Client: The target is a DUF736 domain-containing protein.

Target sequence: MATIGTFKKTGDEFKGSITTLSVQAKNVRLVPETNSSSDKAPSHRLYVGDAEIGAAWKNAGNGDKRPTYSVKLDDPSFTAPVHALLVERQDGDFDLIWTRPAKRRGR

Starting minibinder: MTIEEAFEKLEEYAEEYVFEYETEESEYLARKYMEAMALYMWAEEDRDNEEARKEYLEFMEELLEEMEEFIEELENQ

Predicted starting complex, target first:
């Protein structure tokens, strides 16, 4: 697993950055969806400037752990969407965590 | 079934089936898989907490059933 971004929550909005070898996006925003009528609709959409780069869904709950969001990044330059997890740290800021698919777990 | 075994199976299903589609159902399952990843990460923190680990495993086992149903539906198309 790798942390590929860091975000700060202000109100219902998140602001932060995403950094990988090929992506260095500053001023990434997760903007609350104003008309979210189902649990299958995203809770937030992600932007850099006016470009929508993905969406996030608030996870329903997992005992008494801190909130998490499932994030999908999708940009025309990607060969496939990137799936990540947004997780609250103990200090209240959030990490965006990416993982490599199953192949690398095996020994 | 252990948490590790359950999560490894979830990874296999996600990589081979769920992430290969962009339907409403496959996207729902992808989101649930990311939620399972959070539980897998917390399982290390909760190695001495049997109640929490039981809840994590139950979540993963339920998700395995949902993914298997999705895969079965794909095979019937």
């Amino acid at each position: 697993m790798a942390t590929i971004g860091t975000f700060k929550k202000t109100g219902d909005e998140f602001k932060g950055s995403i950094t990988t070898l090929s992506v260095q996006a500053k001023n990434v925003r997760l903007v609350p969806e104003t008309n979210s009528s189902s649990d299958k609709a995203p809770s937030h959409r992600l932007y850099v400037g006016d470009a929508e780069i993905g969406a996030a869904w608030k996870n329903a709950g997992n005992g008494d752990k801190r909130p998490t969001y499932s994030v999908k990044l999708d940009d025309p330059s990607f060969t496939a969407p990137v799936h990540a997890l947004l997780v609250e740290r103990q200090d209240g800021d959030f990490d965006l965590i990416w993982t490599r698919p199953a192949k690398r777990r095996g020994r | 079934m252990t948490i590790e075994e359950a999560f490894e199976k979830l990874e296999e299903y996600a990589e081979e089936y769920v992430f290969e589609y962009e339907t409403e159902e496959s996207e729902y399952l992808a989101r649930k898989y990311m939620e399972a990843m959070a539980l897998y990460m917390w399982a290390e923190e909760d190695r001495d907490n049997e109640e929490a680990r039981k809840e994590y495993l139950e979540f993963m086992e339920e998700l395995l059933e949902e993914m298997e149903e999705f895969i079965e539906e794909l095979e019937n198309q």

All structures, and the effects of all mutations, come from computational predictions rather than measurements.

What does E24D+E35D do to the binder?

Consultant: Glu24 grazes the target's Lys40, and Glu35 rests against its Asn59. Shortening both is predicted to be damaging. No reliable binding pose emerges, so lost reach is only a possible explanation. The starting design remains the template, the sequence we mutate.

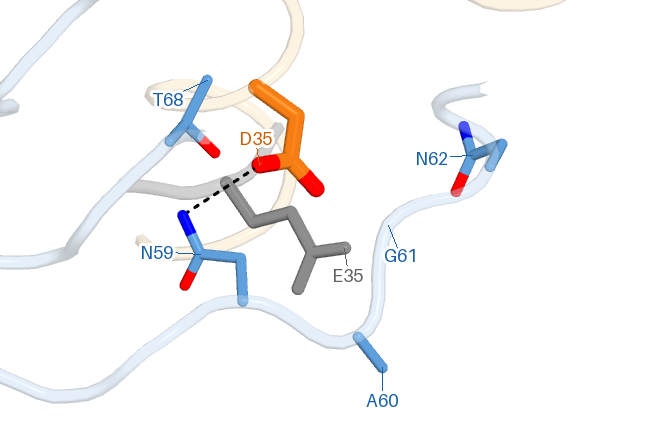
E35D near target Asn59 and Asn62, with the old side chain gray, the new one orange and target residues blue. Only one of the repeated predictions is pictured each time, with dashes for its possible hydrogen bonds; only those that persist from model to model count as bonds in the text.

Client: What about M34E?

Consultant: Met34, in the binder's second helix, lies against the target's Ser70, His83, Ala84 and Leu85. This mutant is expected to be a weaker binder. Its placement is uncertain, but a charge probably suits that partly hydrophobic patch poorly.

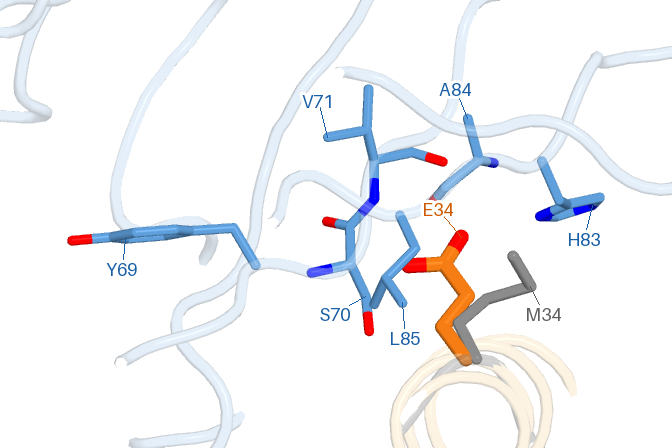
M34E laid onto the template's pose, beside target Ser70, His83, Ala84 and Leu85.

Client: And E15K+R31F?

Consultant: Glu15 brushes the target's Ala102 and Lys103. Arg31 contacts target Trp57 and Ser70, with a backbone hydrogen bond to the serine. The pair is predicted to be damaging. There is no dependable pose, and neither mutation can be blamed alone.

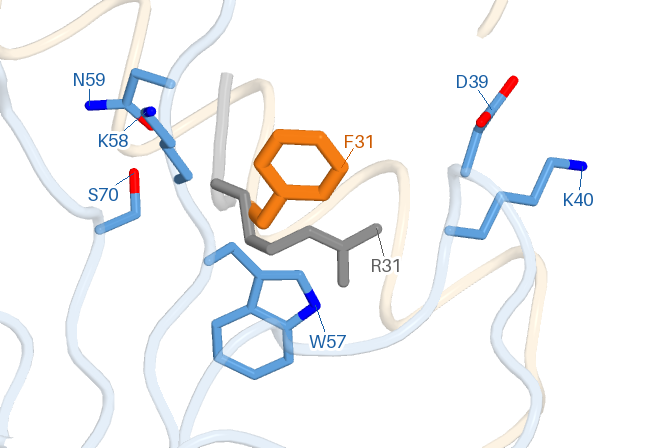
R31F near target Trp57 and Ser70.

Client: How does R31K+E45I fare?

Consultant: Besides changing Arg31, it replaces Glu45, which forms a salt bridge with target Lys65. A weaker binder is expected. Lys31 keeps target Trp57 but loses Ser70, Ile45 only skims target Arg66, and the binder's Trp42 leaves target Thr68. Losing either polar interaction could matter.

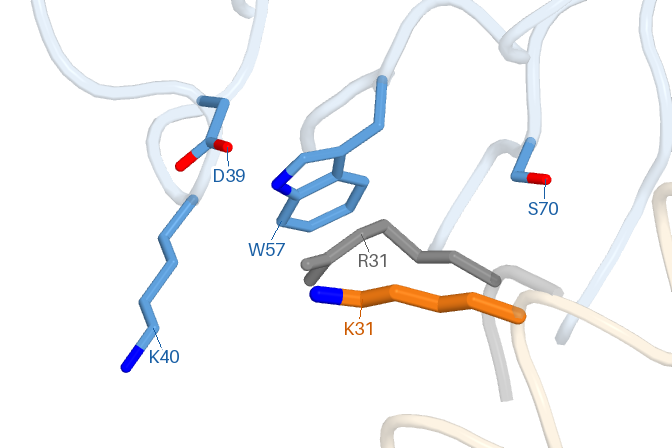
R31K beside target Trp57 and Ser70.

Client: What happens with R31Y+A38M?

Consultant: Arg31 changes again, along with Ala38, which sits against the target's Thr68 and Leu85. This is predicted to be severely damaging. The mutant cannot be placed with confidence; methionine may crowd the alanine's site, or tyrosine may be a poor substitute for arginine.

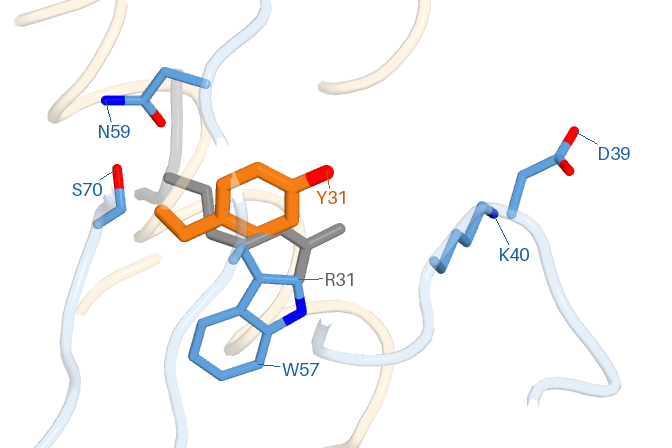
R31Y near target Trp57, Asn59 and Ser70.

Client: And M41I+W42F?

Consultant: Met41 touches the target's Ile97, and Trp42 its Asn62, Lys65 and Thr68. The pair is predicted to be advantageous, and this mutant becomes the template. Ile41 and neighboring Tyr40 now meet target Met1, while Phe42 lies against target Lys65, Arg66 and Thr68. The more compact side chains may fit better, though their contributions cannot be separated.

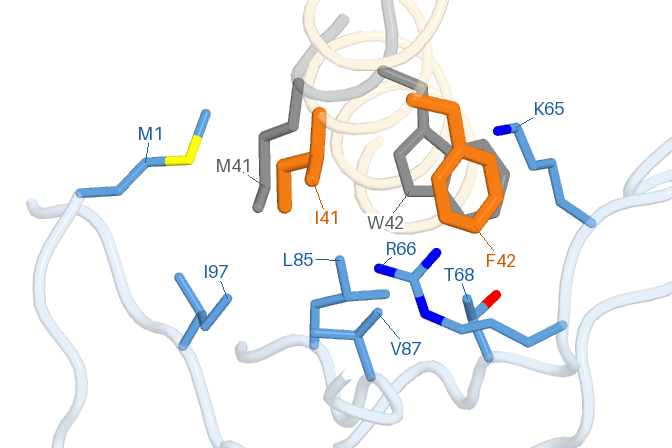
M41I+W42F among target Met1, Lys65, Arg66, Thr68 and Ile97.

Client: What does E24Q+I41Q do?

Consultant: In this template, Glu24 forms a salt bridge with target Lys40, and Ile41 contacts target Met1. The mutant is expected to bind more weakly. Gln24 hardly reaches the lysine, and although Gln41 still meets the methionine, the binder's Tyr40 no longer does. The lost charge pair and reduced hydrophobic packing are both plausible causes.

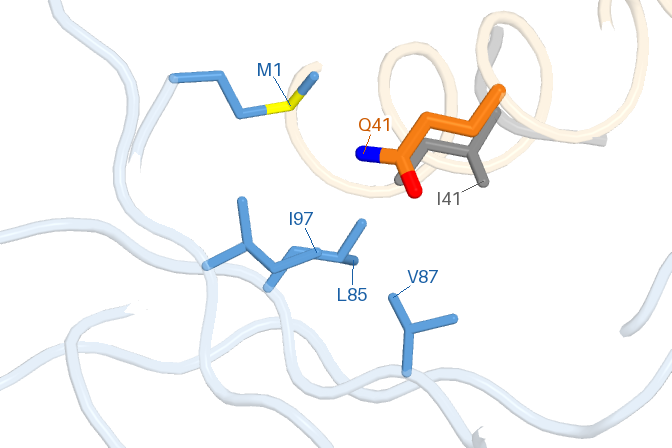
I41Q near target Met1, Leu85, Val87 and Ile97.

Client: How about E15Y+M34P?

Consultant: Here Glu15 rests on the target's Pro101, and Met34 on its Ser70, His83 and Ala84. A stronger binder is expected, so both mutations carry forward. Tyr15 keeps that contact and hydrogen bonds to the backbone of target Thr99, while Pro34 fits against target Ser70, Ala84 and Leu85. The binder's Glu11 and Tyr33 also gain hydrogen bonds to Thr99, and its Phe7 reaches target Met1. Proline usually strains a helix, but its small nonpolar ring may let the helices settle closer to the target. The tyrosine could equally explain the gain.

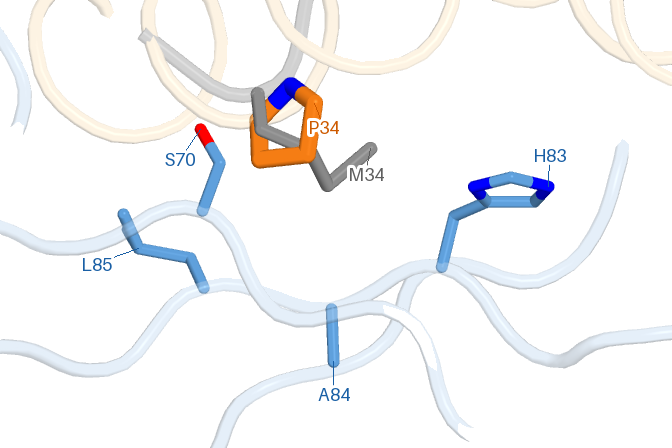
M34P beside target Ser70, His83, Ala84 and Leu85.

Client: What of M37L+D46W?

Consultant: Met37 nestles among the target's Met1, Leu85, Ile97, Trp98 and Thr99. Asp46, in a binder loop, has a salt bridge to target Lys65. Replacing them is predicted to be highly damaging. No trustworthy pose results. Branched leucine may not fit where flexible methionine does, or the salt bridge may be missed.

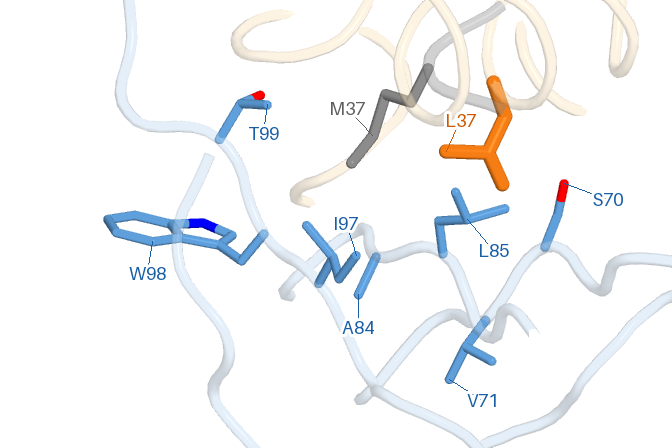
M37L laid onto the template's pose, near target Leu85, Ile97, Trp98 and Thr99.

Client: And E11K+F19P?

Consultant: Both lie in the first helix. Glu11 hydrogen bonds to the target's Thr99 and touches its Pro101, while Phe19 leans on target His83. This mutant is expected to be a far weaker binder. Its binding mode is unresolved. Proline may disturb the helix while removing an aromatic contact, but the lysine could contribute too.

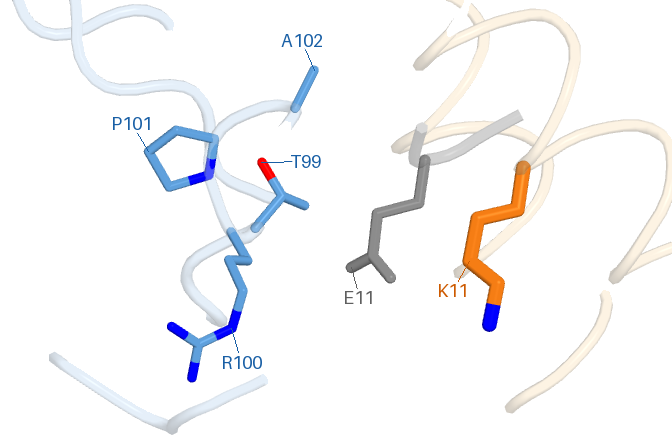
E11K near target Thr99, Arg100, Pro101 and Ala102.

Client: What about E11R alone?

Consultant: It replaces that same glutamate beside target Thr99 and Pro101. The mutation is predicted to be advantageous and joins the template. Arg11 hydrogen bonds to the backbone of the target's Arg100 and Pro101 and touches its Ala102. The binder's Phe7 gains target Thr99, and its Glu12 gains target Ala102. Arginine's long reach and hydrogen bond donors probably suit this loop's backbone carbonyls.

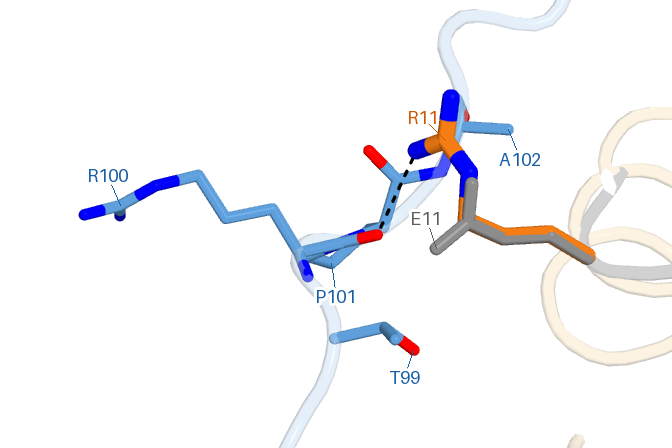
E11R beside target Thr99, Arg100, Pro101 and Ala102.

Client: How does F42E fare?

Consultant: Phe42 lies against the target's Lys65, Arg66 and Thr68. A much weaker binder is expected. Glu42 makes a salt bridge to that lysine, but the ring's packing disappears and the binder's Glu45 loses its own bridge to it. Binder Glu12 and Leu39 also lose target Ala102 and Asn62, respectively. Despite the nearby positive charges, this site seems to need a broad nonpolar surface.

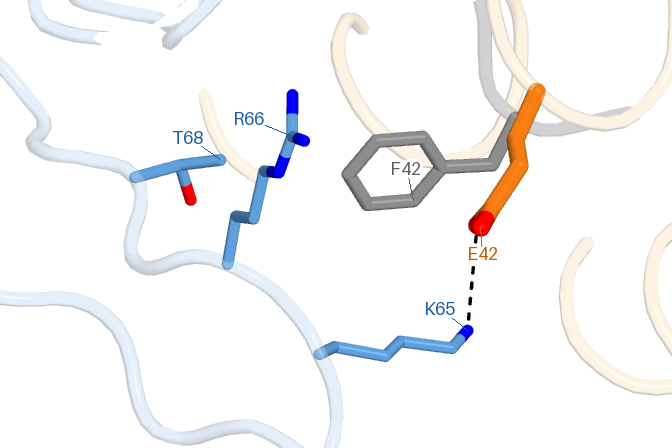
F42E beside target Lys65, Arg66 and Thr68.

Client: And A38W+L39Y?

Consultant: Ala38 contacts the target's Thr68 and Leu85, and Leu39 its Asn62. The pair is predicted to be severely damaging. Trp38 keeps the same partners, but Tyr39 only grazes the asparagine. The binder's Phe42 loses target Thr68, and its Glu45 loses the bridge to target Lys65. Bulk at position 38 may push the helix outward, which would also fit A38M, though neither mutation appears alone.

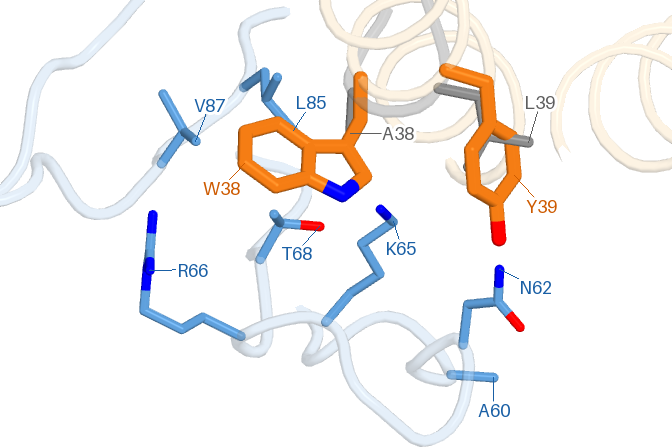
A38W+L39Y near target Asn62, Thr68 and Leu85.

Client: What happens with F19P+P34N?

Consultant: Phe19 touches the target's His83, and Pro34 its Ser70, Ala84 and Leu85. The mutant is expected to bind far more weakly. Asn34 hydrogen bonds to target Ser70 and the Ala84 backbone but loses Leu85, while Pro19 makes no lasting contact. Despite some new packing elsewhere, the binder's Arg11 loses its hydrogen bonds to the target backbone. F19P is a suspect, since both mutants carrying it fare badly, but polarity at position 34 may also cost something.

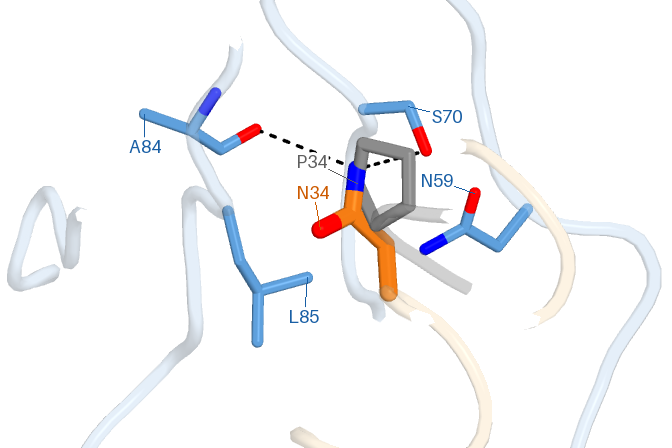
P34N beside target Ser70, Ala84 and Leu85.

Client: How about E16D+E45K?

Consultant: Glu16 lies along the target's Arg104 in a salt bridge, and Glu45 pairs with its Lys65 and Arg66. These mutations are predicted to be damaging. Asp16 scarcely reaches its arginine, and Lys45 finds no steady partner. Shortening one acid and reversing the other's charge probably weakens the attraction to these basic loops.

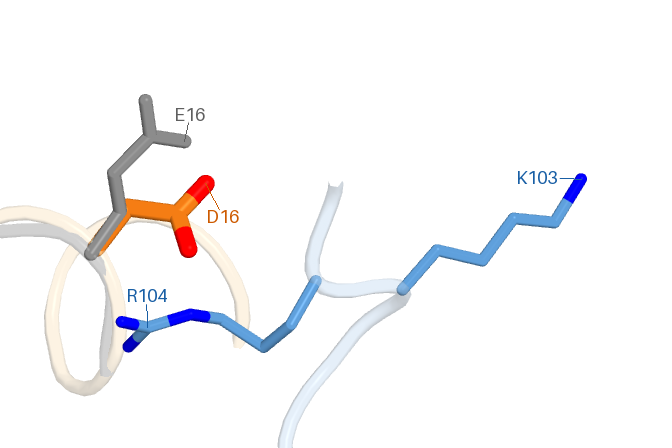
E16D near target Lys103 and Arg104.

Client: And E35D by itself?

Consultant: Glu35 rests against target Asn59. The mutant is expected to be a weaker binder. Asp35 keeps that contact, and a close approach of like charges between binder Glu22 and target Asp74 even disappears, so the contacts do not explain this result.

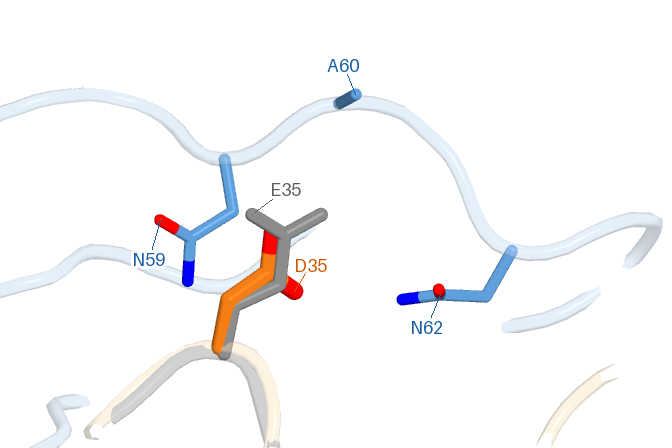
E35D beside target Asn59, Ala60 and Asn62.

Client: Which design comes out best overall?

Consultant: The template carrying E11R+E15Y+M34P+M41I+W42F. It has a confidently predicted interface and is expected to be a far stronger binder than the starting design.

Its sequence: MTIEEAFEKLREYAYEYVFEYETEESEYLARKYPEAMALYIFAEEDRDNEEARKEYLEFMEELLEEMEEFIEELENQ

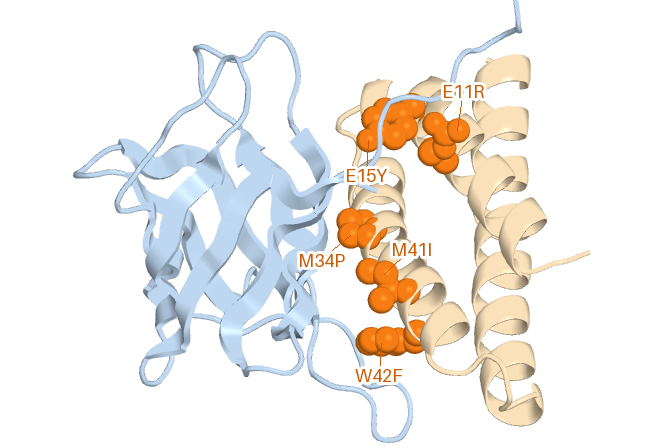
The whole final complex, with the target pale blue, the binder pale orange and side chains that differ from the start as orange spheres.

Client: What does this target want from a binder?

Consultant: The predictions favor a nonpolar center on the binder's second helix: compact Pro34, flexible Met37 and small Ala38 around target Leu85, with Tyr40 and Ile41 on target Met1. Position 42 does best with an aromatic ring against target Lys65, Arg66 and Thr68.

On the first helix, they favor hydrogen bond donors, Arg11 and Tyr15, for the target backbone from Thr99 to Pro101, and Phe19 against target His83. Around the edge, the binder's acidic Glu16, Glu24, Glu27, Glu45 and Asp46 pair with target lysines and arginines. Arg31 is worth keeping beside target Trp57 and Ser70.

Single mutations argue against glutamate at binder positions 34 and 42 and aspartate at 35. With less certainty, because the evidence comes from pairs, the predictions also disfavor bulk at 38, proline at 19, replacing Arg31 or Met37, and giving up the salt bridges at the edge.